Substitutions in a nanobody against a Lachnospiraceae DUF2922 protein

The target is a DUF2922 domain-containing protein from Lachnospiraceae.

Target sequence: MEITKRSLVLVFGTPAGKEETITISNPGESLEGTQIKAVMDTVLATGAVGEKSAVDSIVGAKYVIQQVDEVNLEQA

Starting nanobody, numbered sequentially along the chain: QVQLVESGGGSVQPGGSLRLSCVVSGYTLSAYAMGWFRQVPGKGLEWVSGILTSKGRAYYADSVKGRFTISQDNAKNTVYLQMNSLKPEDTAMYYCAALHMRYSPRVLDLYWGKGTQVTVSS

Predicted structure:
């Protein structure tokens, strides 16, 4: 059984009612909800998300985990 | 390995000033944004100030506007937080953080420093 890839996906809303995401690819150990909220607040305050539209609201945040379970081809 | 090291914390009286430094090491890729956060024990983390390092644009929480100034020195890979007119309410552990663009503006790495204590008391 091999290493899980773990990402933190931050989900924001735009004025047009669409969602935009930013992925933190190296979240390390689990961030607390307050740390995640503080990062998302910074993104809103700076307006630095996306190429086309500034985001104006927070929708949520989630961890996305990939786990790899190797199959034993020699099992009896 | 990317590391962020804060310094410049200490104890001051109300109305005093301190300057925090955050030195970034481990690579020279352009950071997307850097910022300062603070935490009082037992409370949540609060955003204080941020800077878009590619544009040099600074942003502040309402609670610190007019008193704190964030700046950068790219030659030294350092971000500063000048804190003036300090109040007892500013007492907290102050953390530097960096968002670094990995592949695109939508996929970032987040790095944190270990923190530096600021205490404002009479």
């Amino acid at each position: 059984m091999e290493i899980t890839k773990r990402s933190l996906v931050l989900v924001f809303g735009t004025p047009a009612g669409k969602e935009e995401t930013i992925t933190i690819s190296n979240p390390g150990e689990s961030l607390e909800g307050t740390q995640i909220k503080a990062v998302m607040d910074t993104v809103l305050a700076t307006g630095a998300v996306g190429e086309k539209s500034a985001v104006d609201s927070i929708v949520g945040a989630k961890y996305v985990i990939q786990q790899v379970d190797e199959v034993n081809l020699e099992q009896a | 390995q990317v590391q962020l090291v804060e310094s410049g914390g200490g104890s001051v009286q109300p109305g005093g000033s301190l300057r925090l430094s955050c030195v970034v090491s481990g690579y020279t890729l352009s950071a997307y944004a850097m910022g300062w956060f603070r935490q009082v024990p037992g409370k949540g983390l609060e955003w204080v100030s941020g800077i878009l390092t590619s544009k040099g644009r600074a942003y502040y929480a309402d609670s610190v506007k007019g008193r704190f100034t964030i700046s950068q020195d790219n030659a030294k890979n350092t971000v500063y937080l000048q804190m003036n007119s300090l109040k007892p309410e500013d007492t907290a552990m102050y953390y530097c953080a960096a968002l670094h663009m990995r592949y695109s503006p939508r996929v970032l790495d987040l790095y944190w420093g270990k923190g530096t204590q600021v205490t404002v008391s009479s």

All structures and binding effects described here were predicted by computation, and none is an experimental finding.

1. Y59S in CDR2, together with V107F in CDR3, ranked higher than the starting design and became the running best. Y59 had lain against the target's helix at A45 and T46, hydrogen bonding to the T46 backbone. The smaller serine bonded to the A45 backbone instead, and the binder's R57 took over at T46. F107 packed against target strand residue T23, which valine had only grazed, although the binder's D109 lost its hydrogen bond to target S25. Either substitution could account for the gain.

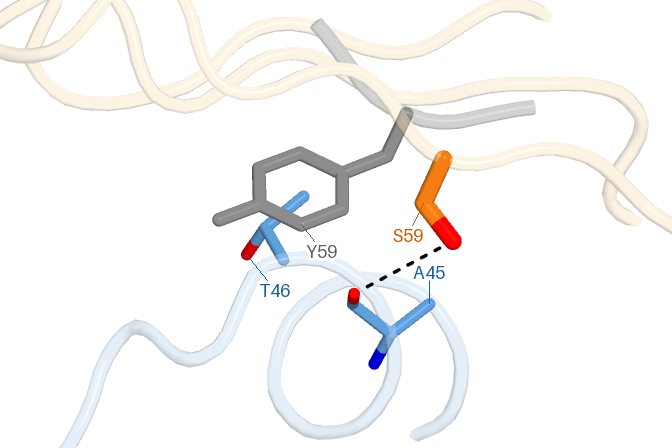
Y59S beside target A45 and T46, with the old side chain in gray, the new one in orange and target residues in blue. These views use one predicted model apiece and draw its polar contacts as dashes; some don't hold up in repeat predictions, and the text doesn't count them.

2. A variant combining S59M with the CDR3 substitutions L99Y and D109Q scored far below the running best, and no reliable binding mode emerged. S59 had sat against target A45, D109 against N26, and L99 just within reach of I24, V39 and V43. Every replacement was larger, so crowding is plausible, but it cannot be assigned to one site.

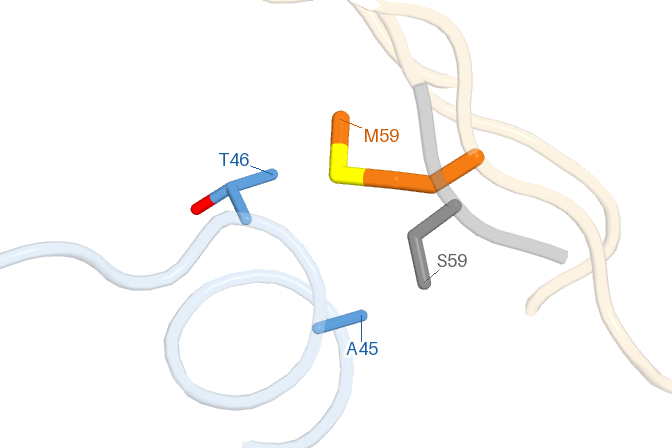
S59M with target residues A45 and T46.

3. I51D alone, in CDR2, ranked worse, leaving the nanobody's placement uncertain. The isoleucine had made only glancing contact with target T46. This position usually faces the core of a nanobody, so a carboxylate may have disturbed the support for the loop.

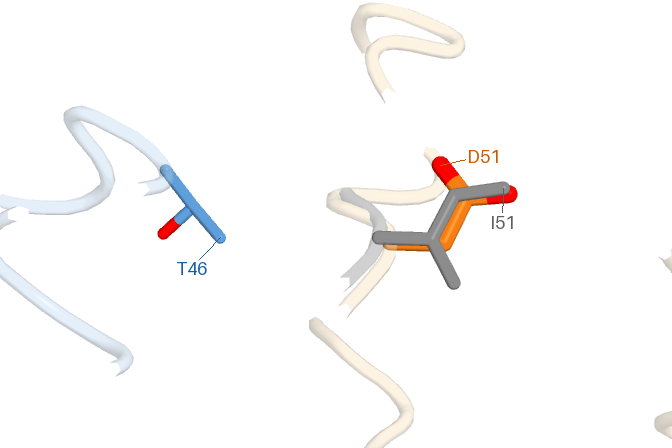
I51D near target residue T46.

4. F107M scored about level with the running best and was not kept. Methionine preserved the packing on target T23 and extended it to S25. Elsewhere, the binder's L99, M101 and L108 gained contacts with target T42, V49 and I24, respectively, while Y32 drew away from target A48 and D109 from N26. Position 107 apparently did not need an aromatic ring to cover the strand.

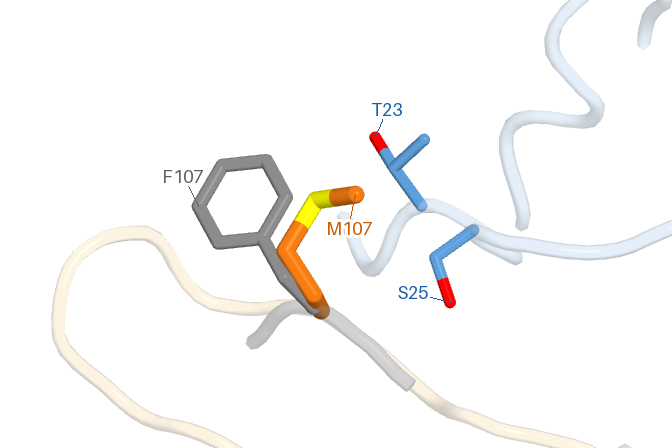
F107M alongside target T23 and S25.

5. Restoring tyrosine with S59Y, along with H100F in CDR3, gave a variant that ranked lower. Y59 recovered its packing on target A45 and T46 and its hydrogen bond to the T46 backbone. However, the binder's R57 lost its own bond there, and framework W47 lost contact with target D41. Neither histidine nor phenylalanine at 100 touched the target consistently. The tyrosine may have competed with R57 for the end of the helix, though its effect was not isolated.

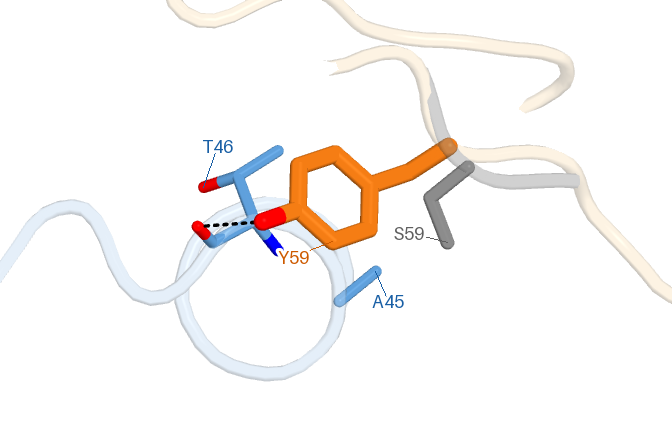
S59Y with target residues A45 and T46.

6. The combination of L52I in CDR2 with P105L and R106K in CDR3 was predicted to destabilize the complex, and its geometry could not be settled. L52 had rested on target A48, while P105 had only skimmed I22 and V49. R106 had formed a salt bridge with target E20 and hydrogen bonds to the backbone of T21 and T23. Lysine keeps the charge but lacks arginine's broad hydrogen-bonding group, and removing proline loosens a loop, so several causes are possible.

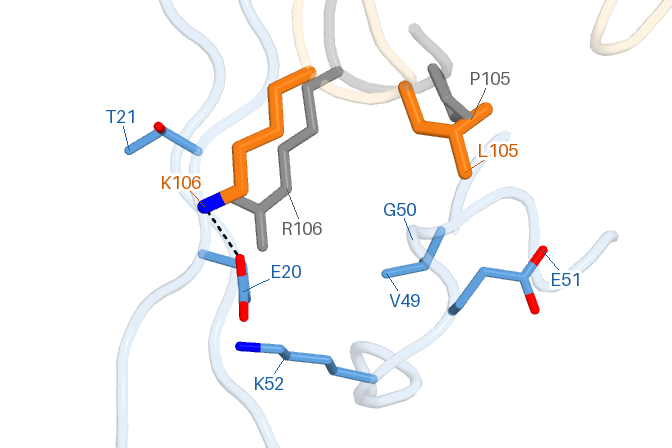
R106K and P105L near target E20, T21, V49, G50, E51 and K52.

7. F107Y left the ranking essentially unchanged, and phenylalanine stayed. The tyrosine ring lay on target T23 as before, and its hydroxyl found no new partner. Like the methionine result, this suggested that T23 accepts various sizeable side chains.

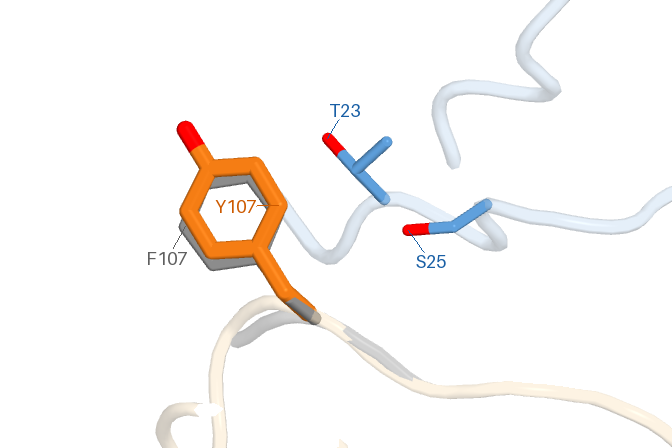
F107Y alongside target T23 and S25.

8. With Y32E in CDR1 and F107W and L110R in CDR3, the nanobody was expected to be a much weaker binder, and it had no dependable pose. Y32 had packed on target A48, F107 on T23 and L110 on V39, with the L110 backbone also bonding to N26. Placing charges against alanine and valine probably cost hydrophobic packing, although the bulkier tryptophan may have contributed too.

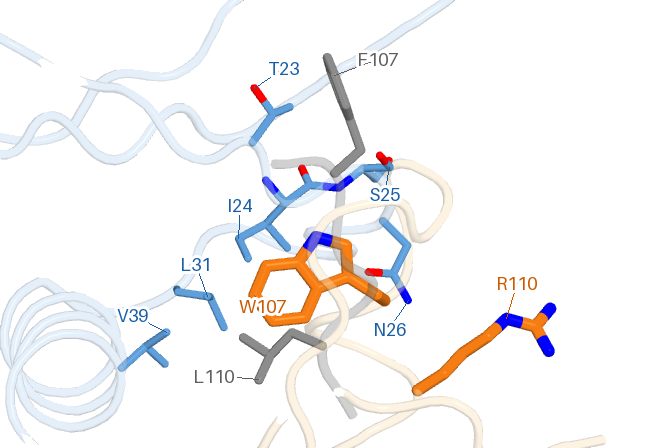
L110R and F107W, laid onto the earlier design's pose, with target T23, I24, S25, N26, L31 and V39.

9. S59D, L108A and D109G together ranked about the same as the running best and were not carried forward. D59 still touched target A45 but lost the hydrogen bond, and G109 scarcely reached N26. A108 gave up leucine's packing on target I22 yet kept the backbone hydrogen bonds to T23 and S25, which suggested that CDR3 holds this strand largely through its main chain. The binder's L99 and L110 gained packing on target I24, perhaps compensating. R57 exchanged its bond to target T46 for packing, and Y32 left target A48.

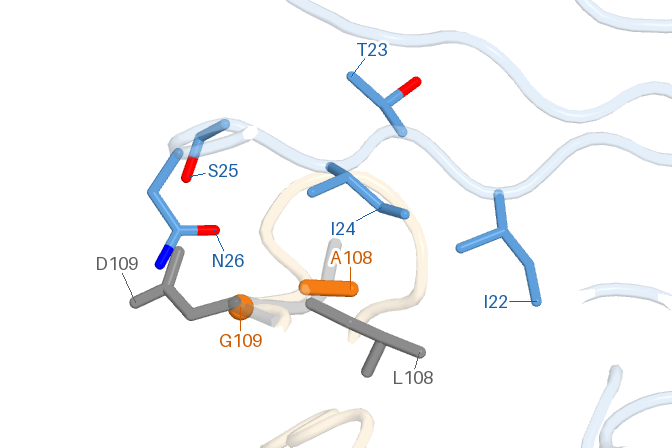
L108A and D109G beside the target segment from I22 to N26.

10. Pairing S59W with L110H gave a variant that ranked far worse and could not be placed with confidence. Tryptophan put a large ring where serine had bonded to the target's A45 backbone. Histidine put a polar ring where leucine had met target V39. Crowding at the first site or poorer hydrophobic packing at the second could explain the drop.

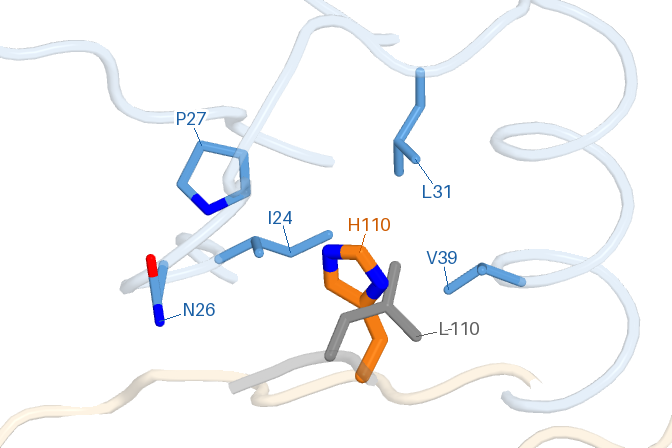
L110H among target I24, N26, P27, L31 and V39.

11. S59L with Y111T, in CDR3, scored below the running best and yielded no convincing complex. Leucine cannot offer serine's side-chain hydrogen bonding near target A45, and it needs more room. Y111 had only brushed target N26, so any cost of replacing it may have come through the shape of CDR3.

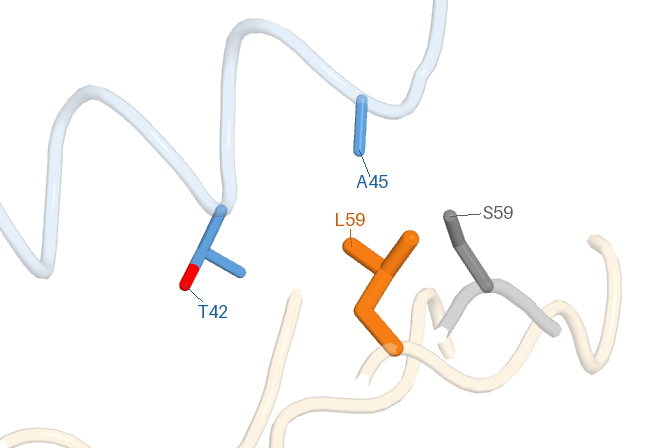
S59L near target T42 and A45.

12. The neighbouring substitutions L110Y and Y111D were predicted to destabilize the complex greatly, with no well-defined pose remaining. Tyrosine may have been too large for leucine's place against target V39, while aspartate replaced a ring near target N26 with a charge. This was another loss involving L110, but again with a second change present.

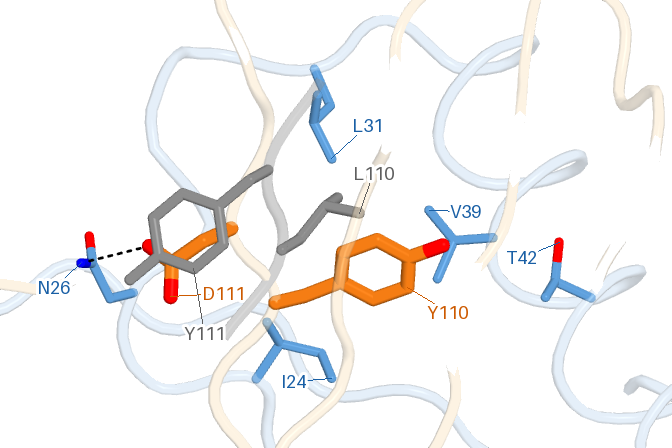
L110Y and Y111D with target I24, N26, L31, V39 and T42.

13. I51G ranked lower, and the binding mode again became uncertain. The faint contact between the isoleucine and target T46 hardly explains this. Since glycine and aspartate each did harm on their own, the likelier need was for a hydrophobic side chain supporting CDR2 from within.

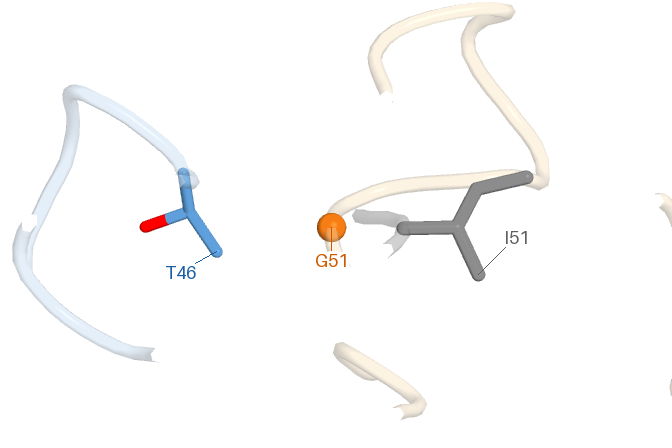
I51G near target residue T46.

14. A variant carrying Y32P and S59I was expected to be a weaker binder and lacked a trustworthy pose. Proline removed the ring that had lain on target A48 and may have distorted CDR1. Isoleucine brought a branched, nonpolar group to serine's hydrogen-bonding site at target A45. Their effects could not be separated.

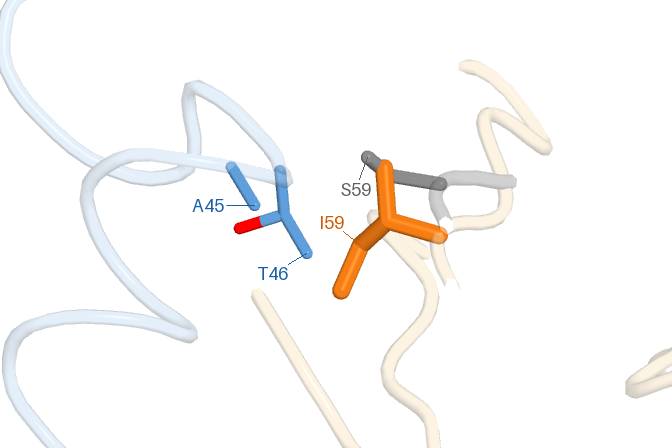
S59I with target residues A45 and T46.

15. A33L in CDR1 and L108Y in CDR3 scored above the running best, and both were carried forward. A33 had made no stable contact, whereas leucine reached T42, V43 and T46 on the target helix, whose methyl groups suit an aliphatic partner. Y108 kept the packing on target I22 and the backbone bonds to T23 and S25. Framework F37 gained contact with target V39, while R106 lost its salt bridge to target E20. The new packing by L33 is the most evident explanation, though it was not tested alone.

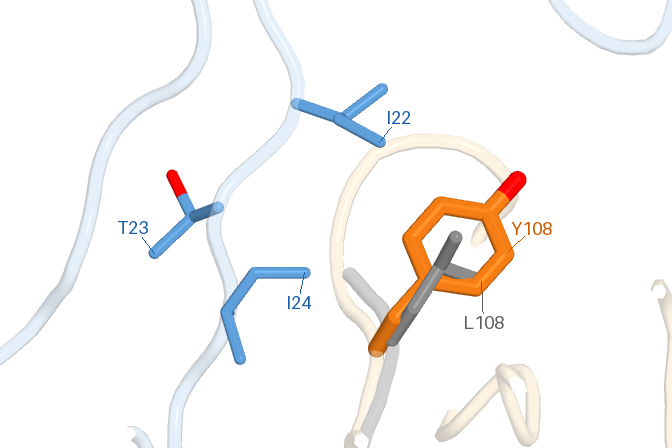
L108Y alongside target I22, T23 and I24.

16. L33Q, R57L and F107I together ranked far lower than the new running best. Q33 still packed on target T42 and V43, and added hydrogen bonds to T46 and the A48 backbone. But the binder's Y32 lost its hold on A48, L57 gave up arginine's bonds to the backbone of target T46 and G47, and I107 only grazed the strand. New contacts from L99 to target V39 and from D109 to target S25 did not make up the difference. Burying a polar amide and losing the arginine's grip at the helix end may both have been costly.

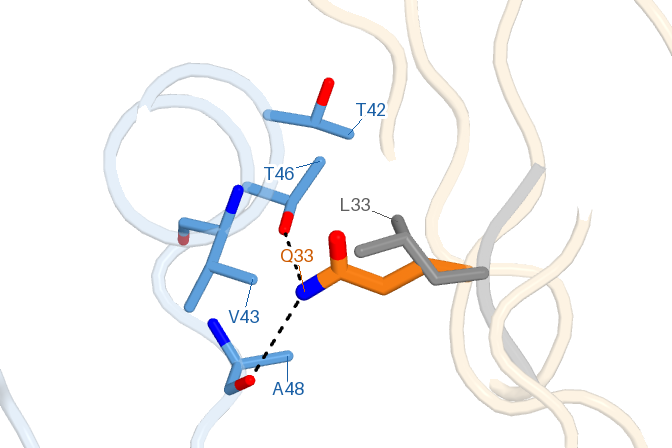
L33Q among target T42, V43, T46 and A48.

17. G50D in CDR2, combined with L99N and L110I, scored far below the running best and produced no credible pose. The binder's G50 had been at the fringe of target T42 and T46, and L99 had lightly touched I24, V39 and V43. Aspartate and asparagine introduced polar groups near this largely nonpolar surface, which probably suited them poorly. Isoleucine also altered the shape presented to target V39.

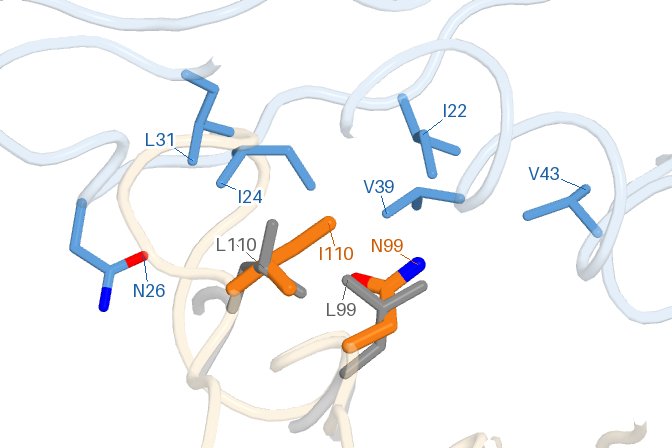
L110I and L99N, laid onto the earlier design's pose, with target I22, I24, N26, L31, V39 and V43.

18. T53V, a single substitution in CDR2, ranked better and became the running best. Neither residue made steady contact with the target, so the interface does not explain the gain. Exchanging a hydroxyl for a methyl may have improved the loop's own packing.

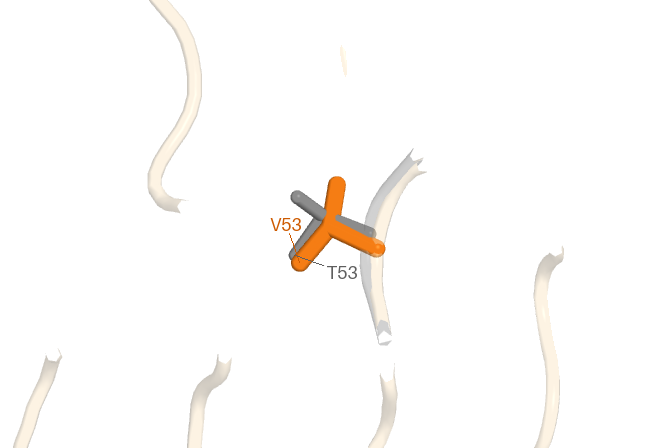
T53V, with no target residue close enough to be drawn.

19. M34V in CDR1, with S59G and H100F, was predicted to stabilize the complex, and all three were kept. Position 34 remained marginal to target T42, and position 100 still had no steady contact. Glycine surrendered serine's hydrogen bond and packing at the helix end, but the binder's R57 now packed on target T46, perhaps using the freed space. H100F had also appeared in variant 5, which ranked lower, so the contrast fits a preference for a small residue at 59 without proving it.

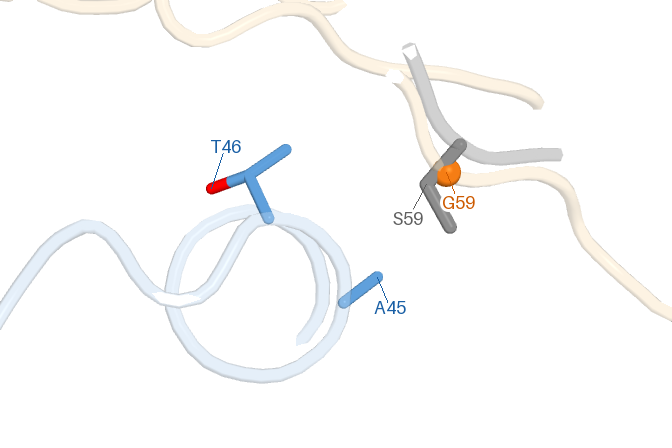
S59G with target residues A45 and T46.

Variant 19 was the best overall, ranking far higher than the starting design, with a confidently predicted interface. It differed from the start by A33L, M34V, T53V, Y59G, H100F, V107F and L108Y.

Final sequence: QVQLVESGGGSVQPGGSLRLSCVVSGYTLSAYLVGWFRQVPGKGLEWVSGILVSKGRAGYADSVKGRFTISQDNAKNTVYLQMNSLKPEDTAMYYCAALFMRYSPRFYDLYWGKGTQVTVSS

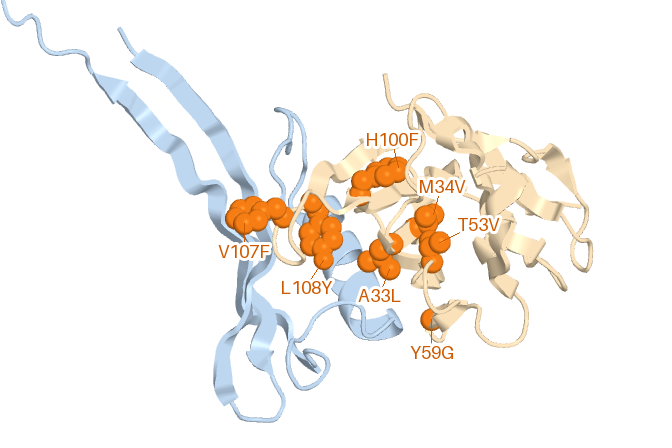
The final complex, with the target in pale blue, the binder in pale orange and side chains that differ from the start as orange spheres.

Against this target, the predictions favor a binder that both covers the helix and pairs with the strand. On the helix, they favor leucine at binder position 33 against target T42, V43 and T46, alongside the framework residues F37, L45, W47 and W112, which were never varied. At the helix end, the best design used R57 to bond to the backbone of target T46 and G47, a small residue at 59, and Y32 and L52 against target A48.

Along the strand, the predictions favor preserving the main-chain hydrogen bonds from binder positions 106, 108 and 110 to target T23, S25 and N26. Side chains had some freedom here: phenylalanine, tyrosine or methionine served at 107, and tyrosine featured at 108 in the best design, though alanine was tolerated in combination. R106 finished in a salt bridge with target E51, and L110 packed on target I24 and V39. Within the binder's CDR2, isoleucine at 51 and valine at 53 were favored despite little or no target contact.

The predictions argue most directly against aspartate or glycine at binder position 51. Bulky residues at 59, polar groups at 33, 50 or 99, and replacement of Y32, R57, L110 or Y111 also look best avoided, although that evidence came entirely from variants with several substitutions.